Engineer: The target is the bacterial bleomycin resistance protein: MGPCRRRPAASEDGPDHRGRDEGLRTNALVPELAVSDWRTSRAFYCDLVGFDVAYERPDEGFSFLTLGAAQLMIDQIGIGRTFEVKDVPLERPFGRGVNLQILVPQVAPILARLESAGVPLYLPLEEKWYRRDDHEVGNRQFVVADPDGYLLRLFEDLGERPVARP

The starting minibinder is: MDPDDYTFEDLIPSAKELIARIDPSDEDLLIAARMLLGFIENMHGLDDIPPEQRAKNLRILRRQYKKVVEEYERRARAAQ

Analyst: All the structures and binding outcomes here come from computation, not measurement.

Engineer: What does the binder swap Gln64Phe do?

Analyst: Gln64, in helix 3, only grazes target Gly118. Computed binding is about unchanged, so the starting design remains the baseline. The ring rests against target Ala117 and Gly118, apparently to little benefit.

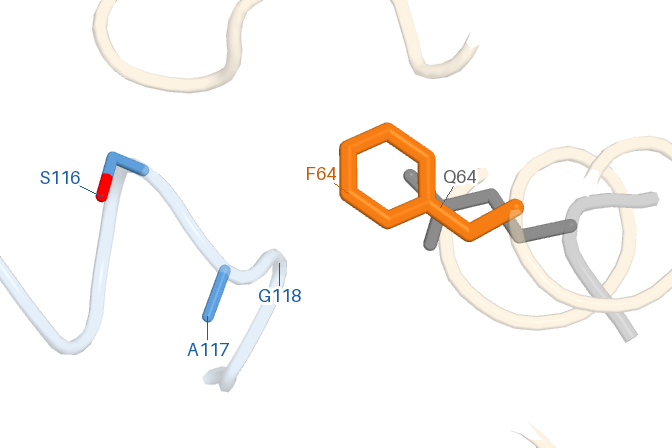
Gln64Phe, with the old side chain gray, the new one orange, and target Ser116, Ala117 and Gly118 blue. The close-ups each come from a single predicted structure, whose polar contacts are dashed; the description keeps to bonds found in a majority of the models.

Engineer: What about Gly38Asp?

Analyst: Gly38, in helix 2, brushes target Arg92 and Pro147. The variant is predicted to bind worse and has no reliable placement. There may be too little room here for a charged side chain.

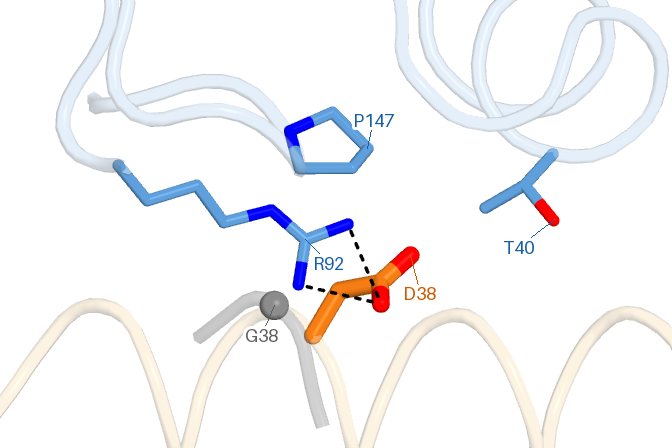
Gly38Asp with target Thr40, Arg92 and Pro147.

Engineer: And Asp2Ser + Met43Ile + Leu46Phe?

Analyst: Asp2 has no lasting contact, Met43 in helix 2 skims target Pro120, and loop residue Leu46 lies against target Pro93 and Tyr122. Computed binding goes up, making this the baseline. Ser2 and Ile43 behave like their predecessors, while Phe46 also reaches target Ala145, Gly149 and Leu151. The larger ring plausibly fills a nonpolar patch, though no swap is isolated.

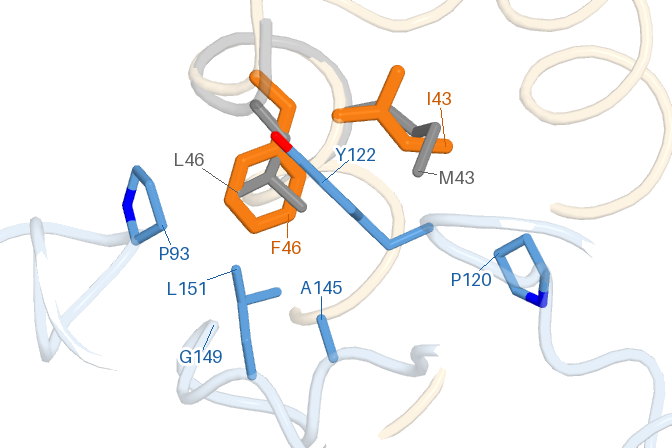
Met43Ile + Leu46Phe with target Pro93, Pro120, Tyr122 and Leu151.

Engineer: How does Pro13Leu + Glu27Asp + Phe39Ile fare?

Analyst: Pro13, in helix 1, touches target Ser116. In helix 2, Glu27 forms a salt bridge with target Arg39, and Phe39 nestles among target Phe44, Val119, Pro120, Asp146 and Pro147. The calculation strongly disfavors the variant and finds no dependable pose. Losing the ring from that largely hydrophobic pocket is a likely cause, but the other swaps may contribute.

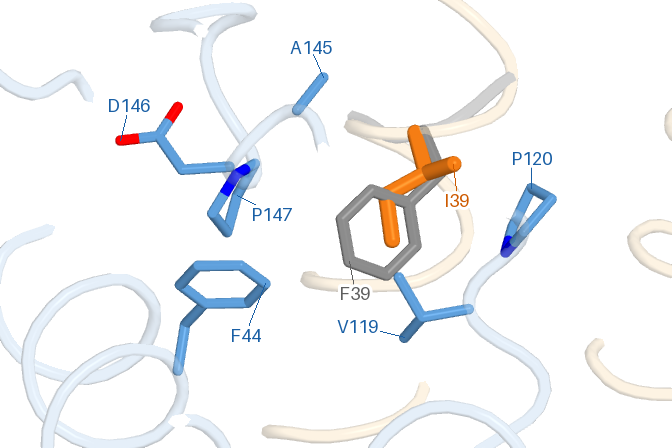
Phe39Ile with target Phe44, Val119, Pro120 and Pro147.

Engineer: What happens with Leu11Phe?

Analyst: Leu11, in helix 1, contacts target Glu115. Predicted binding holds about level, and the baseline stays. Phe11 meets target Ser116 while binder Pro13 leaves it, suggesting a mere trade of contacts.

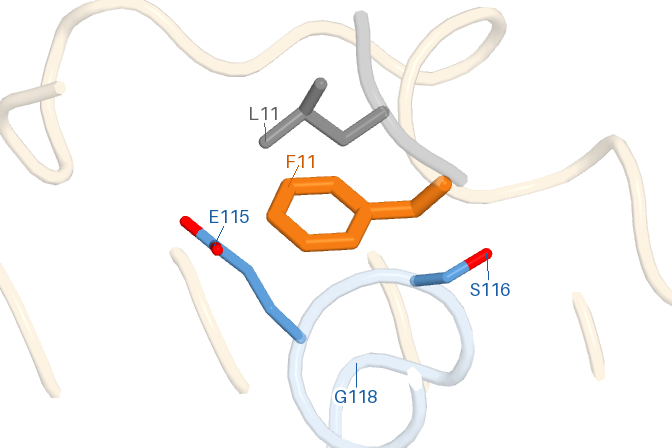
Leu11Phe with target Glu115, Ser116 and Gly118, the old binder overlaid on the new pose.

Engineer: And Arg34Asn?

Analyst: Arg34, in helix 2, makes a salt bridge with target Asp37 and leans on target Thr40. Computed binding hardly moves, so arginine stays. The binder shifts, and Asn34 hydrogen-bonds to Asp37 while still touching Thr40. The charge pair seems replaceable.

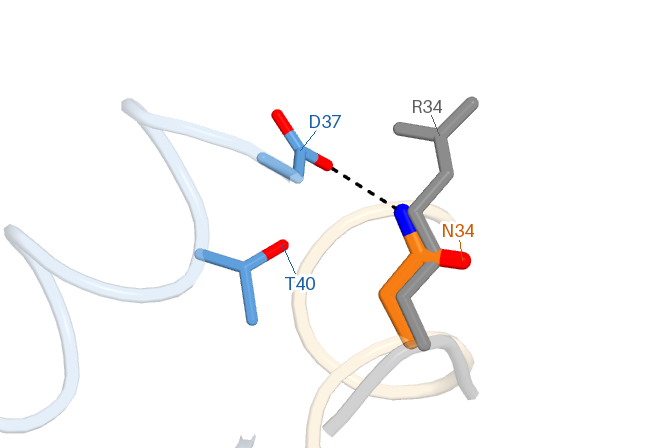
Arg34Asn with target Asp37 and Thr40.

Engineer: What about Arg34Lys + Asn42Ala + Phe46Glu?

Analyst: Arg34 pairs with target Asp37, Asn42 in helix 2 hydrogen-bonds to the target backbone at Asp146 and Gly149, and Phe46 covers the nonpolar patch. Together the swaps are predicted to diminish binding sharply, leaving the binder's position uncertain. Deleting those hydrogen bonds and putting a charge on that patch could both be costly.

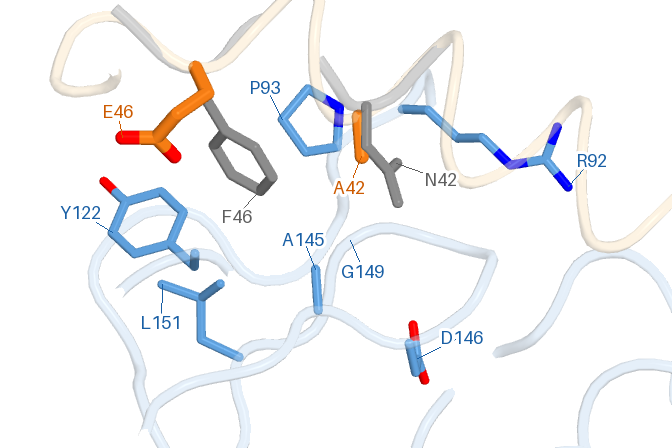
Asn42Ala + Phe46Glu, overlaid on the earlier pose, with target Pro93, Tyr122, Asp146, Gly149 and Leu151.

Engineer: What does Asn42His do?

Analyst: It replaces the amide bonded to the backbone of target Asp146 and Gly149. Computed binding goes down. His42 touches target Arg92, Pro93, Asp148 and Gly149 but keeps only the Asp146 hydrogen bond. A bulky ring probably fits this backbone less well.

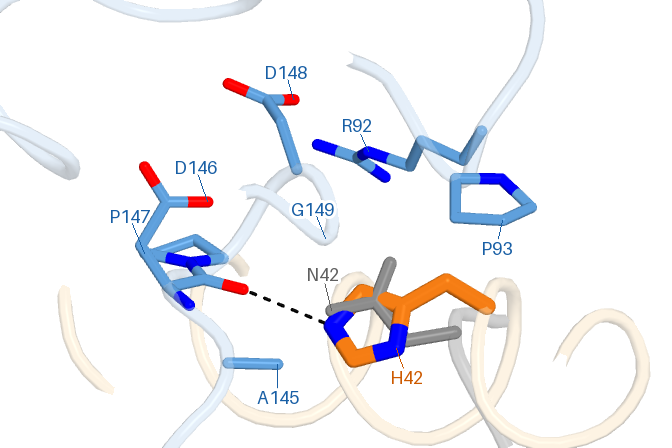
Asn42His with target Arg92, Pro93, Asp146, Asp148 and Gly149.

Engineer: And Ile12Val?

Analyst: Ile12, in helix 1, sits against target Gly118. The variant is predicted to bind about equally and is not kept. The shorter valine has no steady contact, so that touch appears dispensable.

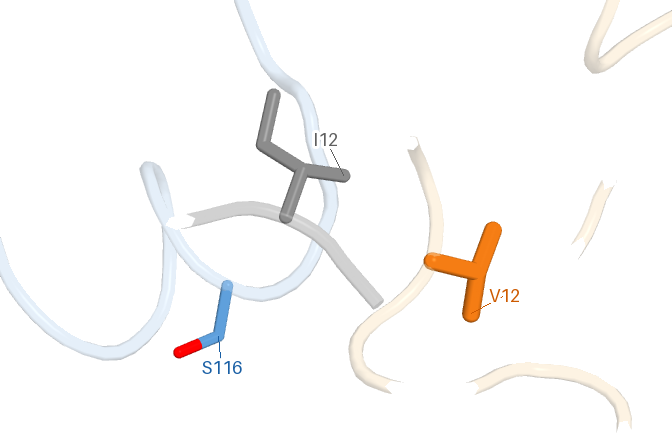
Ile12Val with target Ser116, the old binder overlaid on the new pose.

Engineer: How about Arg34Ile?

Analyst: Arg34 still has its salt bridge to target Asp37 and its contact with target Thr40. This swap is predicted to boost binding greatly and joins the baseline. Ile34 lies against both residues. Binder Asn42 gains a hydrogen bond to the backbone of target Pro147, and binder Ile43 settles onto target Pro120, although binder Glu27 loses its salt bridge. A compact nonpolar side chain may let helix 2 seat better.

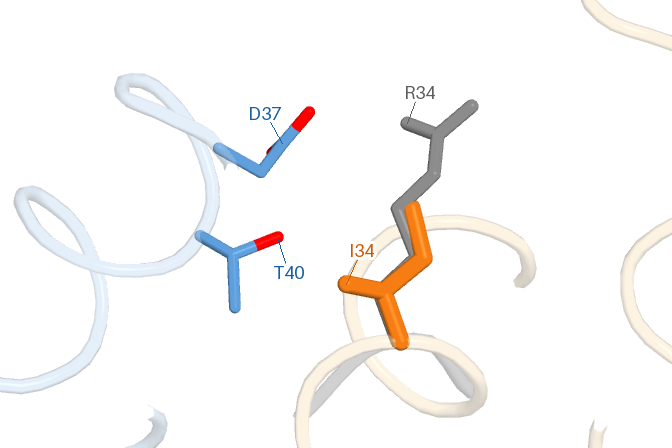
Arg34Ile with target Asp37 and Thr40.

Engineer: What comes of Ile31Val + Ile34Gln?

Analyst: In helix 2, Ile31 contacts target Arg39, and Ile34 contacts target Asp37 and Thr40. Computed binding drops steeply. Val31 only skims the target, Gln34 keeps just Thr40, and binder Asn42 and Ile43 lose their recent gains. The helix may sit less snugly, through either swap or both.

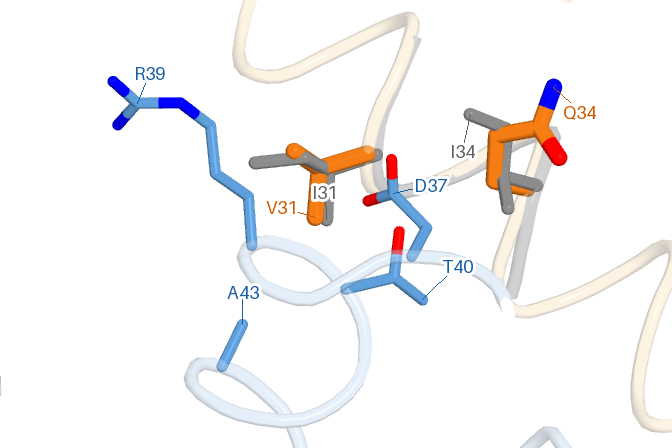
Ile31Val + Ile34Gln with target Asp37, Arg39, Thr40 and Ala43.

Engineer: And Ile43Met + Pro50Ala + Lys67Arg?

Analyst: Ile43 touches target Pro120, loop residue Pro50 touches target Leu123, and Lys67 in helix 3 has no steady partner. The variant is predicted to bind far worse. Met43 still reaches Pro120, but binder Phe39 no longer does, and neither Ala50 nor Arg67 engages the target. Methionine might disturb its neighbor's fit, though the effects can't be separated.

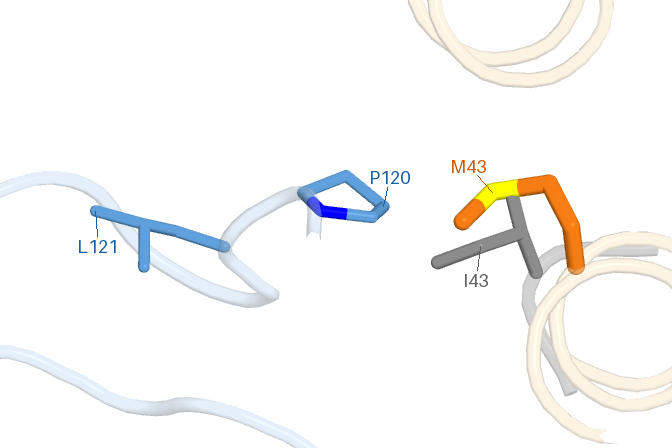
Ile43Met with target Pro120 and Leu121.

Engineer: What about Gln64Ala?

Analyst: In this baseline, Gln64 rests on target Gly118. The swap is heavily disfavored by the calculation. Ala64 loses that contact, and binder Asn42 and Ile43 lose contacts too. Since phenylalanine is tolerated in the starting design, reach may matter more here than polarity.

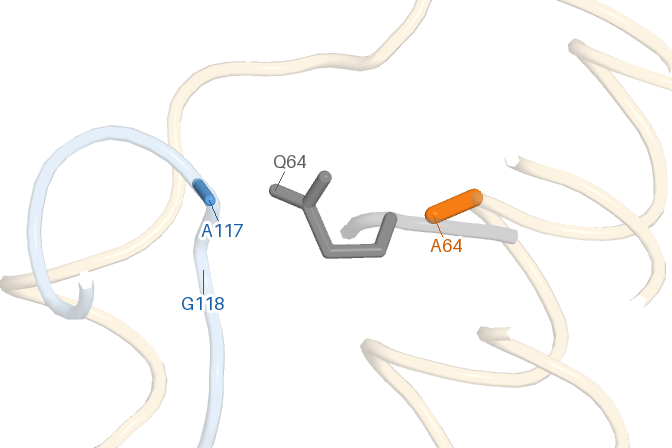
Gln64Ala with target Ala117 and Gly118.

Engineer: How does Ile34Thr + Gln53Lys do?

Analyst: Ile34 meets target Asp37 and Thr40, while Gln53 in helix 3 meets target Leu121 and Pro124. Computed binding goes far down. Thr34 keeps both partners, but Lys53 disengages and the binder shifts. Added polarity at 34 or the lost helix 3 contacts could be responsible.

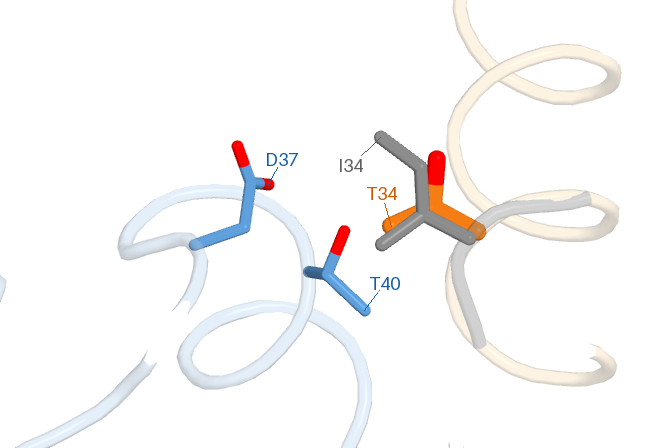
Ile34Thr with target Asp37 and Thr40.

Engineer: And Asn42Ser + Pro50Val?

Analyst: Asn42 hydrogen-bonds to the backbone of target Asp146, Pro147 and Gly149, and Pro50 touches target Leu123. The calculation favors this variant, which becomes the baseline. Ser42 keeps the Pro147 and Gly149 bonds, while Val50 has no lasting contact. Binder Phe39 gains contact with target Asp146, and binder Asp48 settles against target Tyr122. Serine's smaller size may allow a closer fit, but the credit could be shared.

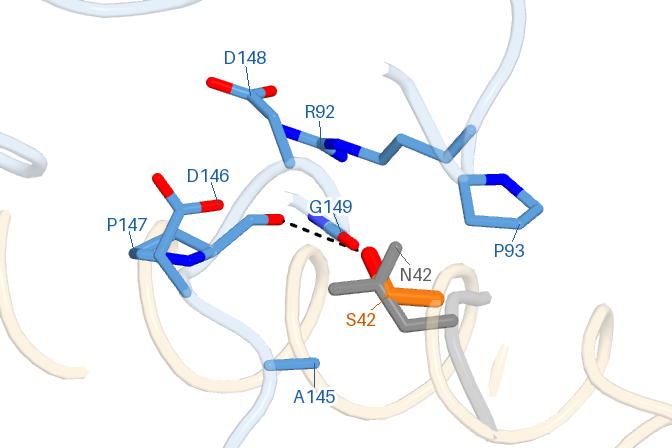
Asn42Ser with target Asp146, Pro147 and Gly149.

Engineer: What does Asp48Gly do?

Analyst: Loop residue Asp48 lies against target Tyr122 and hydrogen-bonds to it. Predicted binding falls sharply, and no trustworthy pose emerges. Glycine removes the side chain's interactions and probably loosens the loop.

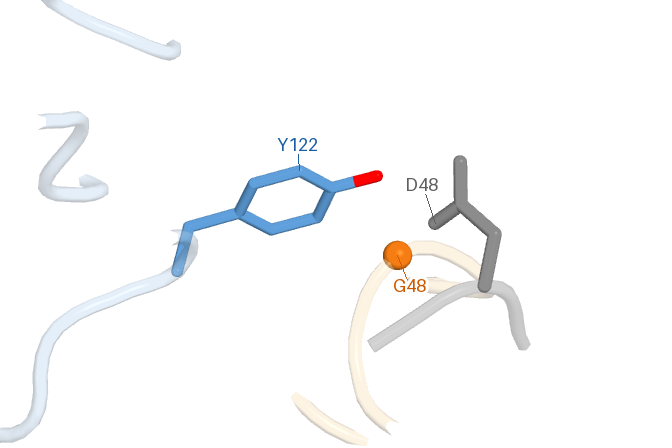
Asp48Gly with target Tyr122.

Engineer: And Met35Ala?

Analyst: Met35, in helix 2, fits against target Thr40, Ala43 and Phe44. The swap is predicted to diminish binding greatly. Ala35 only brushes target Thr40 and Pro147, probably leaving a hydrophobic hollow unfilled.

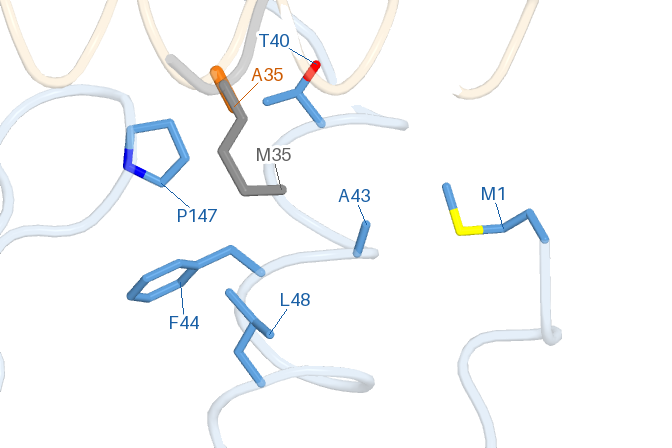
Met35Ala with target Thr40, Ala43, Phe44 and Pro147.

Engineer: Which design is best overall?

Analyst: The one carrying Asp2Ser + Arg34Ile + Asn42Ser + Met43Ile + Leu46Phe + Pro50Val. It has a confidently modelled interface and is predicted to bind far better than the start: MSPDDYTFEDLIPSAKELIARIDPSDEDLLIAAIMLLGFIESIHGFDDIVPEQRAKNLRILRRQYKKVVEEYERRARAAQ

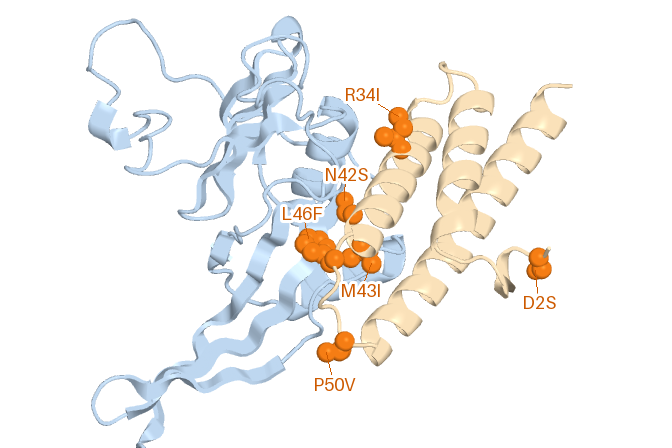
The final complex, with the target pale blue, the binder pale orange, and side chains that differ from the start as orange spheres.

Engineer: What does this target want from a binder?

Analyst: The predictions favor a hydrophobic face on helix 2: Ile34 against target Asp37 and Thr40, a long Met35 reaching target Phe44, and Phe39 and Ile43 around target Pro120. Position 42 seems best suited to a small hydrogen-bonding side chain facing the target backbone. In the following loop, they favor aromatic Phe46 on target Pro93, Tyr122 and Leu151, with Asp48 bonded to Tyr122. Helix 3 appears to need enough length at 64 to reach target Gly118.

Single swaps argue against stripping the side chains from binder positions 35, 48 and 64, and against aspartate at 38 or histidine at 42. Losing the rings at 39 and 46 also looks unfavorable, although that evidence comes only from combined swaps.